Side chain replacements in a nanobody against LAMTOR5

The target is Ragulator complex protein LAMTOR5: MEAALEQHLEDTMKNPSIVGVLCTDSQGLSLGCCGSLSDKHAGVISILPQYAAKLTSDPTDVPVVCLESDNGIVMIQKHDHLTVAVHKVTS

The starting nanobody, numbered sequentially like the target, is: QLQLVESGGGLVQAGGSMRLSCAASGTVVFLGAGWHRQAPGKQRELVAKIVGDFILYDDSVKGRFTISRDNTKNTVYLQMNSLKVEDTAVYYCAALDSSDDRRLYWGQGTQVTVSS

This is the structural model for those sequences.
Amino acid sequence: MEAALEQHLEDTMKNPSIVGVLCTDSQGLSLGCCGSLSDKHAGVISILPQYAAKLTSDPTDVPVVCLESDNGIVMIQKHDHLTVAVHKVTS
Amino acid sequence: QLQLVESGGGLVQAGGSMRLSCAASGTVVFLGAGWHRQAPGKQRELVAKIVGDFILYDDSVKGRFTISRDNTKNTVYLQMNSLKVEDTAVYYCAALDSSDDRRLYWGQGTQVTVSS
């Protein structure tokens, strides 16, 4: 994992409500993960915003996908060739 | 309702050691836990966090502090070695309950004072 990316993931984990973070490339390859999210989630996480983008009327508008469950919220955002997922608990 | 009780704080000389404990009420399983500190006039900041096998430390405490947990006692520890005057703060335990509430809980805080 690239040192600059690793530092950004660790900085994100400093938020007390965040329990996991994962970054994938456009092919679904895990580029790094911390906490409650792991490499095994990378494929599914990379696909979800790609399909969600089909619901927007502006092809440059990149949606944020939020998955709410008993273990909190996973927020998934695609930016350029990267997809970032953050696992937060609600307070 | 989860309650967190910190213990182990007090006065210690610089270079000394101290161990903080954070016990949760009941038979809960932590999704994650951590220690934060707040010095006078400053914002509360992360000291250490543990989620499963993942551990993160603030750069200012790496190599000196160790976070650990004992799931059989629902307790999280912070071992603080080589203490510095700059470590003086109120230390708060934070824990993420795995129950249906899925909430972040804070303890009342315990004062750590490091004298030179």
């Amino acid at each position: 994992m690239e040192a600059a990316l690793e530092q950004h993931l660790e900085d994100t984990m400093k938020n007390p409500s965040i329990v996991g973070v994962l970054c994938t490339d456009s092919q679904g390859l895990s580029l790094g993960c911390c906490g409650s999210l792991s490499d095994k989630h990378a494929g599914v996480i990379s696909i979800l915003p790609q399909y969600a983008a089909k619901l927007t009327s502006d092809p440059t508008d990149v949606p944020v996908v939020c998955l709410e469950s008993d273990n909190g919220i996973v927020m998934i955002q695609k930016h350029d060739h990267l997809t970032v997922a953050v696992h937060k608990v609600t307070s | 309702q989860l309650q967190l009780v910190e213990s182990g704080g007090g006065l210690v000389q610089a270079g000394g050691s101290m161990r903080l404990s954070c016990a949760a009420s009941g038979t809960v399983v932590f999704l994650g836990a951590g220690w934060h500190r707040q010095a006078p006039g400053k914002q509360r900041e992360l000291v250490a966090k543990i989620v499963g096998d993942f551990i993160l430390y603030d750069d200012s405490v790496k190599g000196r502090f160790t976070i650990s947990r004992d799931n059989t006692k629902n307790t999280v520890y912070l071992q603080m070695n080589s203490l510095k005057v700059e470590d003086t703060a109120v230390y708060y335990c934070a824990a993420l309950d795995s129950s249906d509430d899925r909430r972040l809980y804070w303890g009342q805080g315990t004062q750590v004072t490091v004298s030179s």

All structures and binding outcomes here are computational estimates, and none has been measured.

The first candidate makes F54T in the starting nanobody, which serves as the parent until something beats it. Phe54, in CDR2, rests against the target's Met13, Cys34 and Gly35. With this replacement, binding is predicted to be poorer. The complex cannot be modelled reliably, but threonine is probably too small to cover the surface under the ring.

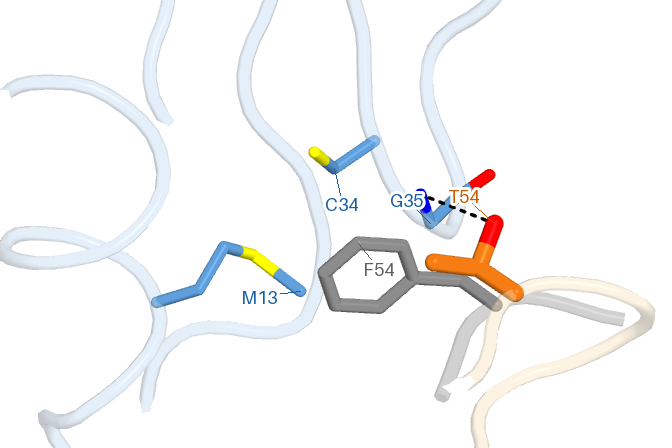
F54T beside target Met13, Cys34 and Gly35, with the old side chain gray, the new one orange and target residues blue. Each close-up shows one of several predicted models, with close polar atoms joined by dashes; only those that persist from model to model count as bonds in the text.

L31I changes a CDR1 leucine that only grazes the target's Val89. Its predicted effect is to weaken binding, so Leu31 stays. No dependable pose emerges, and so slight an original contact does not explain the loss.

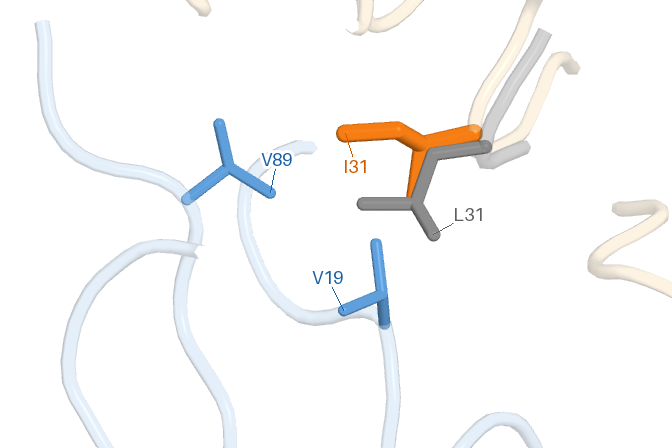
L31I with target Val19 and Val89.

K49T replaces a CDR2 lysine that hydrogen bonds to the target backbone at Met13, Asn15 and Ile18. In the prediction it looks like a worse binder than the parent, and it is dropped. Its placement is uncertain, but threonine presumably cannot reach the carbonyl oxygens that accept bonds from lysine's terminal amino group.

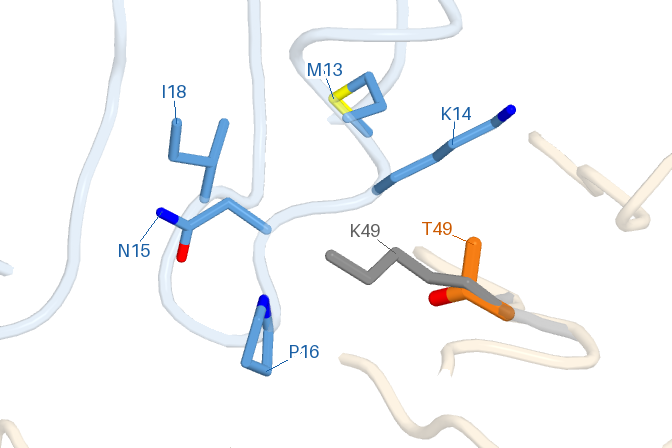
K49T laid onto the parent's pose, with target Met13, Asn15 and Ile18.

L56W and R102Q come together. Leu56 in CDR2 contacts the target's Glu10 and Met13, while Arg102 in CDR3 lies against target Asp70 and Asn71, hydrogen bonding to Asn71 and the Asp70 backbone. Where both are made, predicted affinity slips, and the parent stands. There is no trustworthy pose to inspect. Tryptophan's bulk, the loss of a positive charge near an aspartate, or both could be responsible.

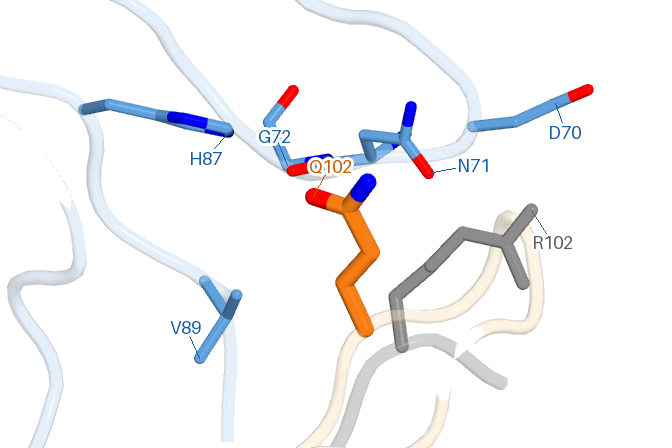
R102Q laid onto the parent's pose, with target Asp70, Asn71 and Val89.

F54L puts leucine in place of the ring that covers target Met13, Cys34 and Gly35. If it is made, binding is expected to be poorer, so it is not kept. The binding mode is unresolved. Since leucine and threonine both fall short, this spot may need a broad, flat side chain as well as a hydrophobic one.

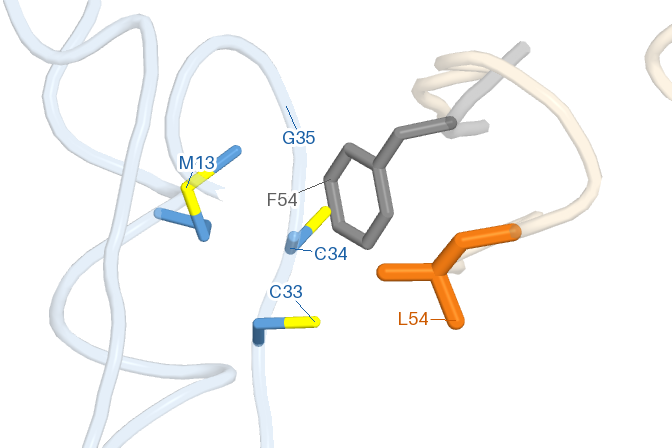
F54L with target Met13, Cys33, Cys34 and Gly35.

R102M exchanges only the arginine that bonds to target Asp70 and Asn71. The computed effect is weaker binding, and the parent is unchanged. No convincing complex results. Methionine is long and flexible like arginine, but it is uncharged and its side chain donates no hydrogen bonds, which suggests that polar interactions matter here.

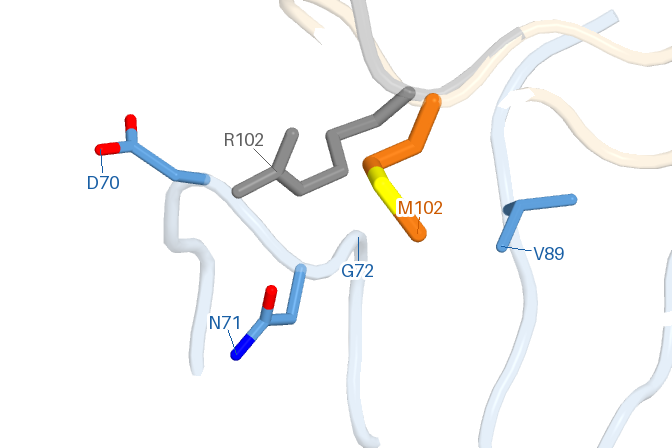
R102M with target Asp70, Asn71 and Val89.

L56I swaps the leucine lying on target Glu10 and Met13 for its isomer. As modelled, the variant looks like a worse binder than the parent and is set aside. Its contacts cannot be assigned, though branching closer to the backbone may give isoleucine a less suitable shape.

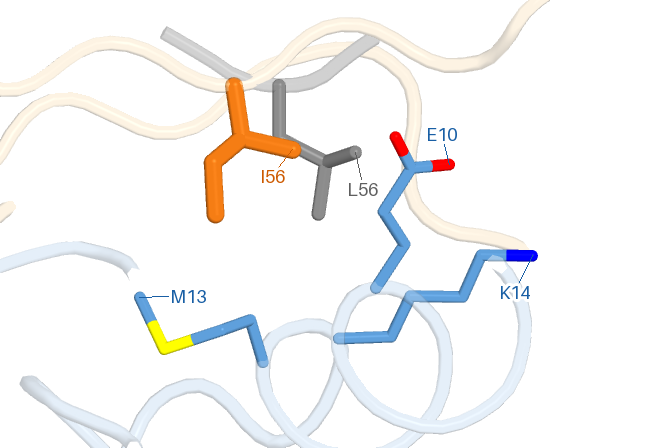
L56I with target Glu10, Met13 and Lys14.

The next candidate combines L56V, at that same contact with target Glu10 and Met13, and L96F, at a CDR3 leucine touching target Val19 and Val89. Predicted affinity falls, and neither replacement is kept. The pose is again uncertain. Valine may be too short or phenylalanine too bulky, and the pair cannot separate these possibilities.

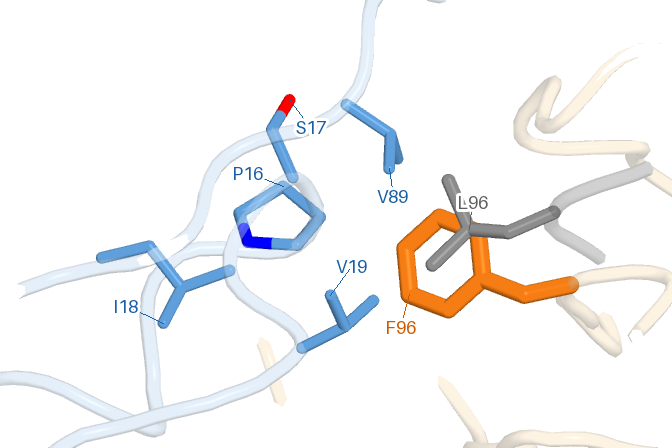
L96F with target Pro16, Val19 and Val89.

F54W changes the aromatic ring over target Met13, Cys34 and Gly35. If it is made, binding is predicted to be better, and this candidate becomes the parent. Trp54 covers the same residues, while the binder's Leu56 loses its contact with target Met13. A wider ring plausibly buries more of this patch, where glycine leaves the backbone accessible. That reading also fits the losses with threonine and leucine.

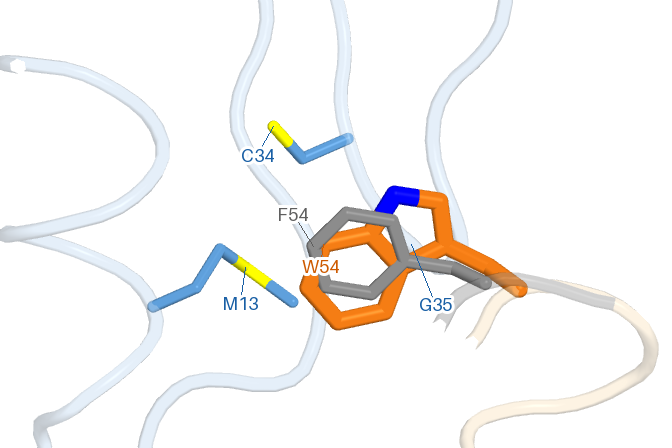
F54W with target Met13, Cys34 and Gly35.

L56G is paired with S98M. The binder's Leu56 now touches only target Glu10, and Ser98 in CDR3 has no consistent partner. Their predicted effect is to weaken binding greatly, so both are discarded. No reliable structure is available. Glycine removes the side chain and may loosen the backbone near the binder's Trp54, but the methionine could also contribute.

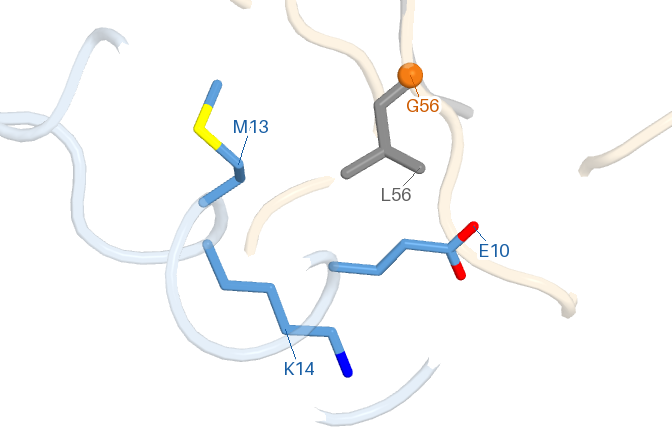
L56G with target Glu10, Met13 and Lys14.

L96V and R102N both alter CDR3, where Leu96 meets target Val19 and Val89, and Arg102 contacts target Asp70 and Asn71 and bonds to the Asp70 backbone. This variant looks like a better binder in the prediction and takes over as parent. Val96 keeps only the Val89 contact. Asn102 bonds to the backbone of target Asn71 and sits against that residue and Val89.

Nearby, the binder's Leu104 gains a backbone-to-backbone hydrogen bond with target Thr90 and a contact with Ser91, while the binder's Asp101 comes close to the similarly charged target Asp70. The shorter side chains may let CDR3 settle against the target's C-terminal end, although neither replacement can be credited alone.

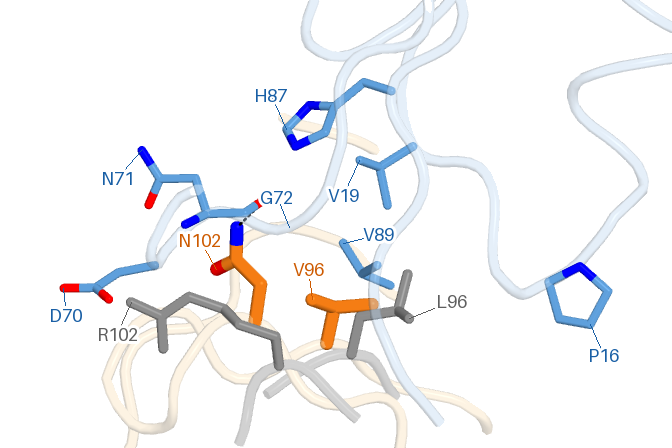
R102N and L96V with target Val19, Asp70, Asn71 and Val89.

D101P replaces the CDR3 aspartate that sits near the negative charge of target Asp70. Where it is made, computed affinity slips, so Asp101 stays. Pro101 touches target Asp70 and Asn71, but the bond from binder Leu104 to target Thr90 disappears, as do the contacts of binder Asn102 with target Val89 and binder Leu31 with target Val19. Proline's restricted backbone probably reshapes the loop at a cost greater than any relief from repulsion.

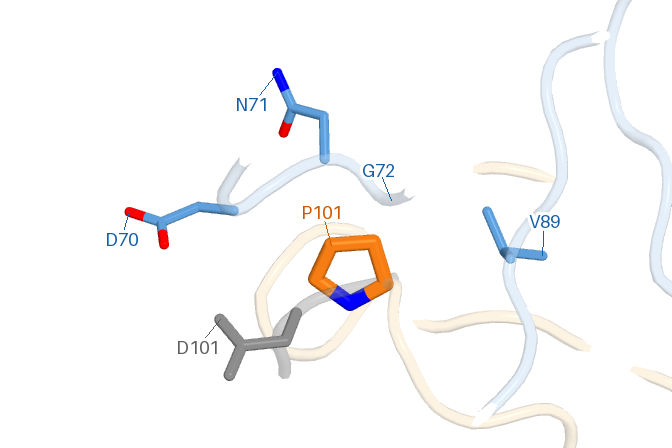
D101P with target Asp70, Asn71 and Val89.

V96Y puts tyrosine in place of the valine touching target Val89. Binding is expected to be poorer, and the parent keeps valine. Tyr96 reaches both Val19 and Val89 on the target, so the contacts alone do not explain the result. A large ring with a polar tip may fit awkwardly against these small aliphatic residues.

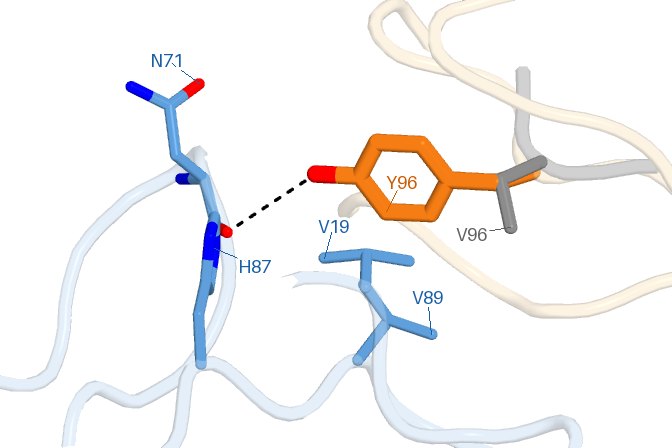
V96Y with target Val19, Asn71, His87 and Val89.

G52L adds a side chain at a CDR2 glycine with no lasting target contact. Its predicted effect is to strengthen binding, and it is carried forward in the new parent. Leu52 only brushes the target's Gly35 and Ser36, which hardly accounts for the gain. Replacing a flexible glycine might steady the loop that carries Trp54.

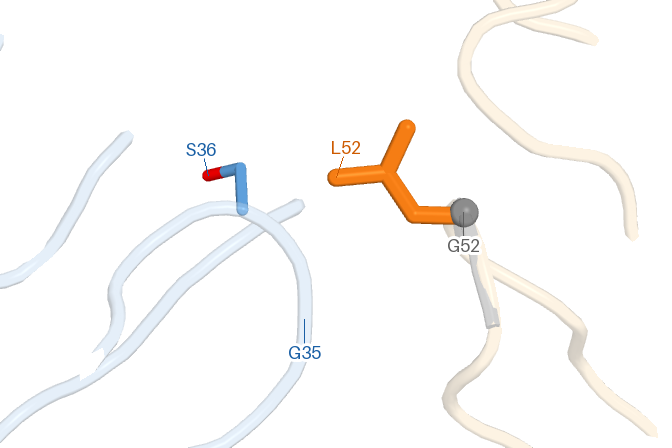
G52L with target Gly35 and Ser36.

D101P is next combined with N102D. In the parent, Asp101 lies against target Asp70, while Asn102 bonds to the backbone of target Asn71 and touches Val89. The modelled variant looks like a far worse binder and is rejected. Pro101 contacts target Asp70 and Asn71, Asp102 bonds to target Thr90 instead, and the binder's Leu104 loses its hold on Thr90 and Ser91. Proline and a relocated negative charge may together disturb the loop, but their shares are unclear.

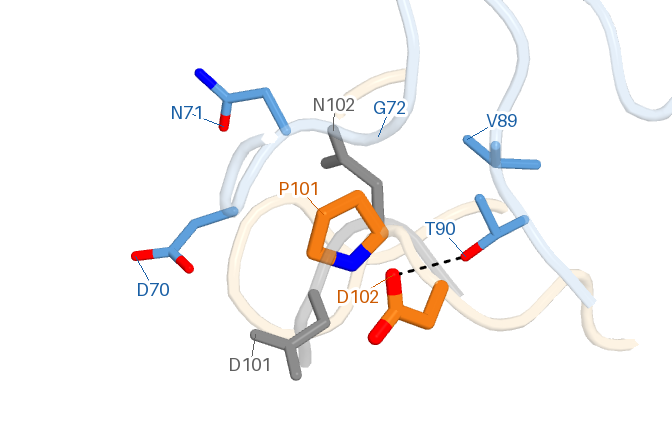
N102D and D101P, with the parent laid onto the new pose, beside target Asp70, Asn71, Val89 and Thr90.

L104Y changes the CDR3 leucine that touches target Pro16 and Ser91 and shares a backbone hydrogen bond with Thr90. Here predicted affinity drops sharply, and leucine is retained. Tyr104 keeps those interactions and adds packing against target Ser17 and Thr90, while the binder's Asp101 leaves target Asp70. These contacts do not readily explain so large a loss, though accommodating the ring may displace the loop.

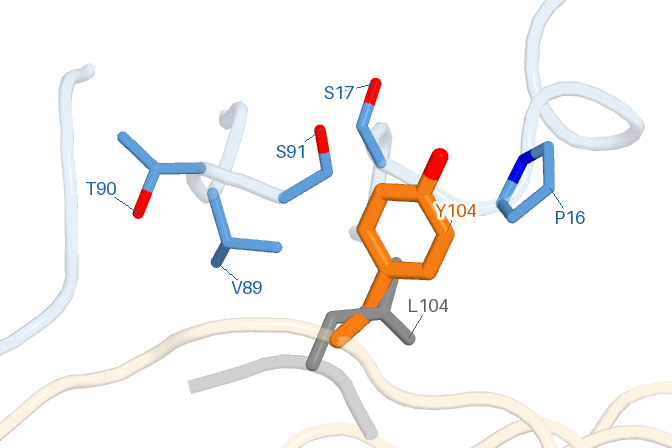
L104Y with target Pro16, Ser17, Thr90 and Ser91.

N102H replaces the asparagine that contacts target Asn71 and Val89 and bonds to the Asn71 backbone. If it is made, binding is predicted to be comparable, so the parent stays. His102 bonds to target Asn71 and the Asp70 backbone. The binder's Arg103 picks up target Thr90, and its Asp101 stops packing against Asp70. One set of polar contacts seems to substitute for another.

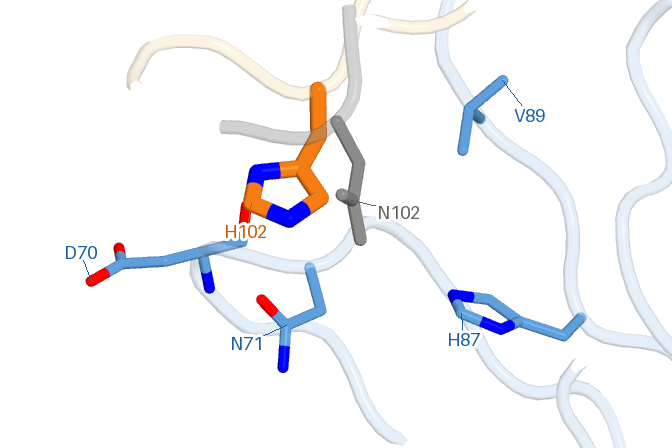
N102H with target Asp70, Asn71, His87 and Val89.

L104P replaces the leucine that meets target Pro16 and Ser91 and pairs with the Thr90 backbone. The computed effect is much weaker binding, and it is not adopted. Pro104 touches target Pro16 and Ser17 but loses the Thr90 bond and the Ser91 contact. Binder His36 also loses target Pro16, and binder Asp101 leaves target Asp70. New bonds from binder Asn102 to the target backbone at Asp70 and Thr90, and packing of binder Leu52 on target Ser36, apparently do not compensate. Proline has no amide hydrogen to donate, which may explain the lost bond. Because tyrosine keeps that bond and also fares badly, side chain shape probably matters too.

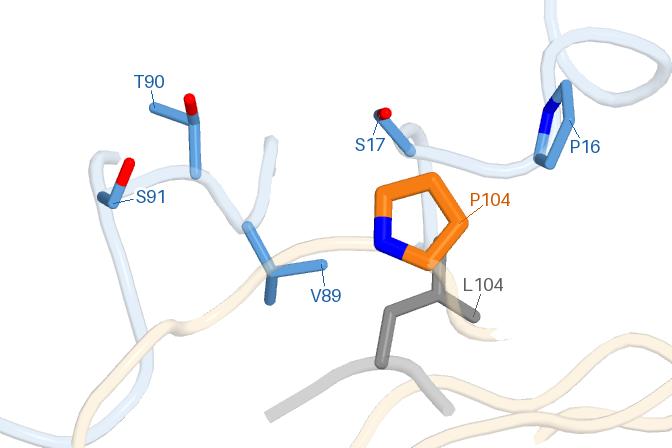
L104P with target Pro16, Ser17, Thr90 and Ser91.

The best design overall carries G52L, F54W, L96V and R102N, and is predicted to bind far better than the start, with a confidently modelled interface: QLQLVESGGGLVQAGGSMRLSCAASGTVVFLGAGWHRQAPGKQRELVAKIVLDWILYDDSVKGRFTISRDNTKNTVYLQMNSLKVEDTAVYYCAAVDSSDDNRLYWGQGTQVTVSS

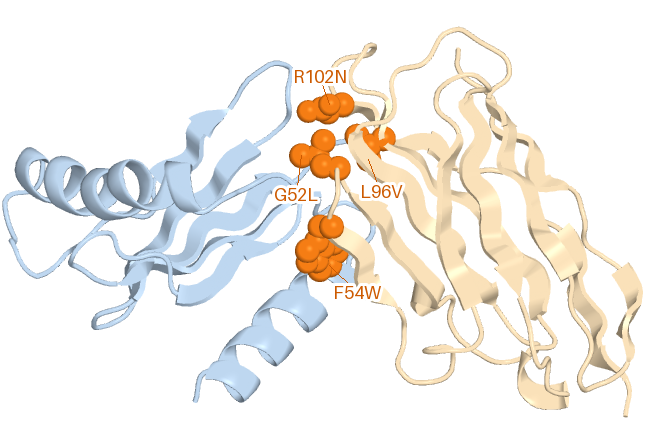
The whole final complex, with the target pale blue, the binder pale orange and side chains that differ from the start as orange spheres.

For this target, the predictions favor a CDR2 with a broad aromatic at position 54, preferably tryptophan, over target Met13, Cys34 and Gly35. They also favor Lys49 reaching the target backbone and leucine at binder positions 52 and 56, as well as at 31 in CDR1. Binder Val51 lies on target Val19, Gly35 and Ser36, and framework His36, Leu46 and Trp106 cover target Lys14 and Pro16, but their preferences are untested.

In CDR3, the predictions favor a compact aliphatic residue at 96 against target Val89, together with a hydrogen-bonding asparagine or histidine at 102 near target Asn71. Position 104 does best as leucine, touching target Pro16 with its backbone bonded to Thr90. They argue against smaller side chains at binder positions 49 and 54, aromatic rings at 96 and 104, methionine at 102, and proline at 101 or 104, even where such a replacement adds contacts or removes an apparent charge clash.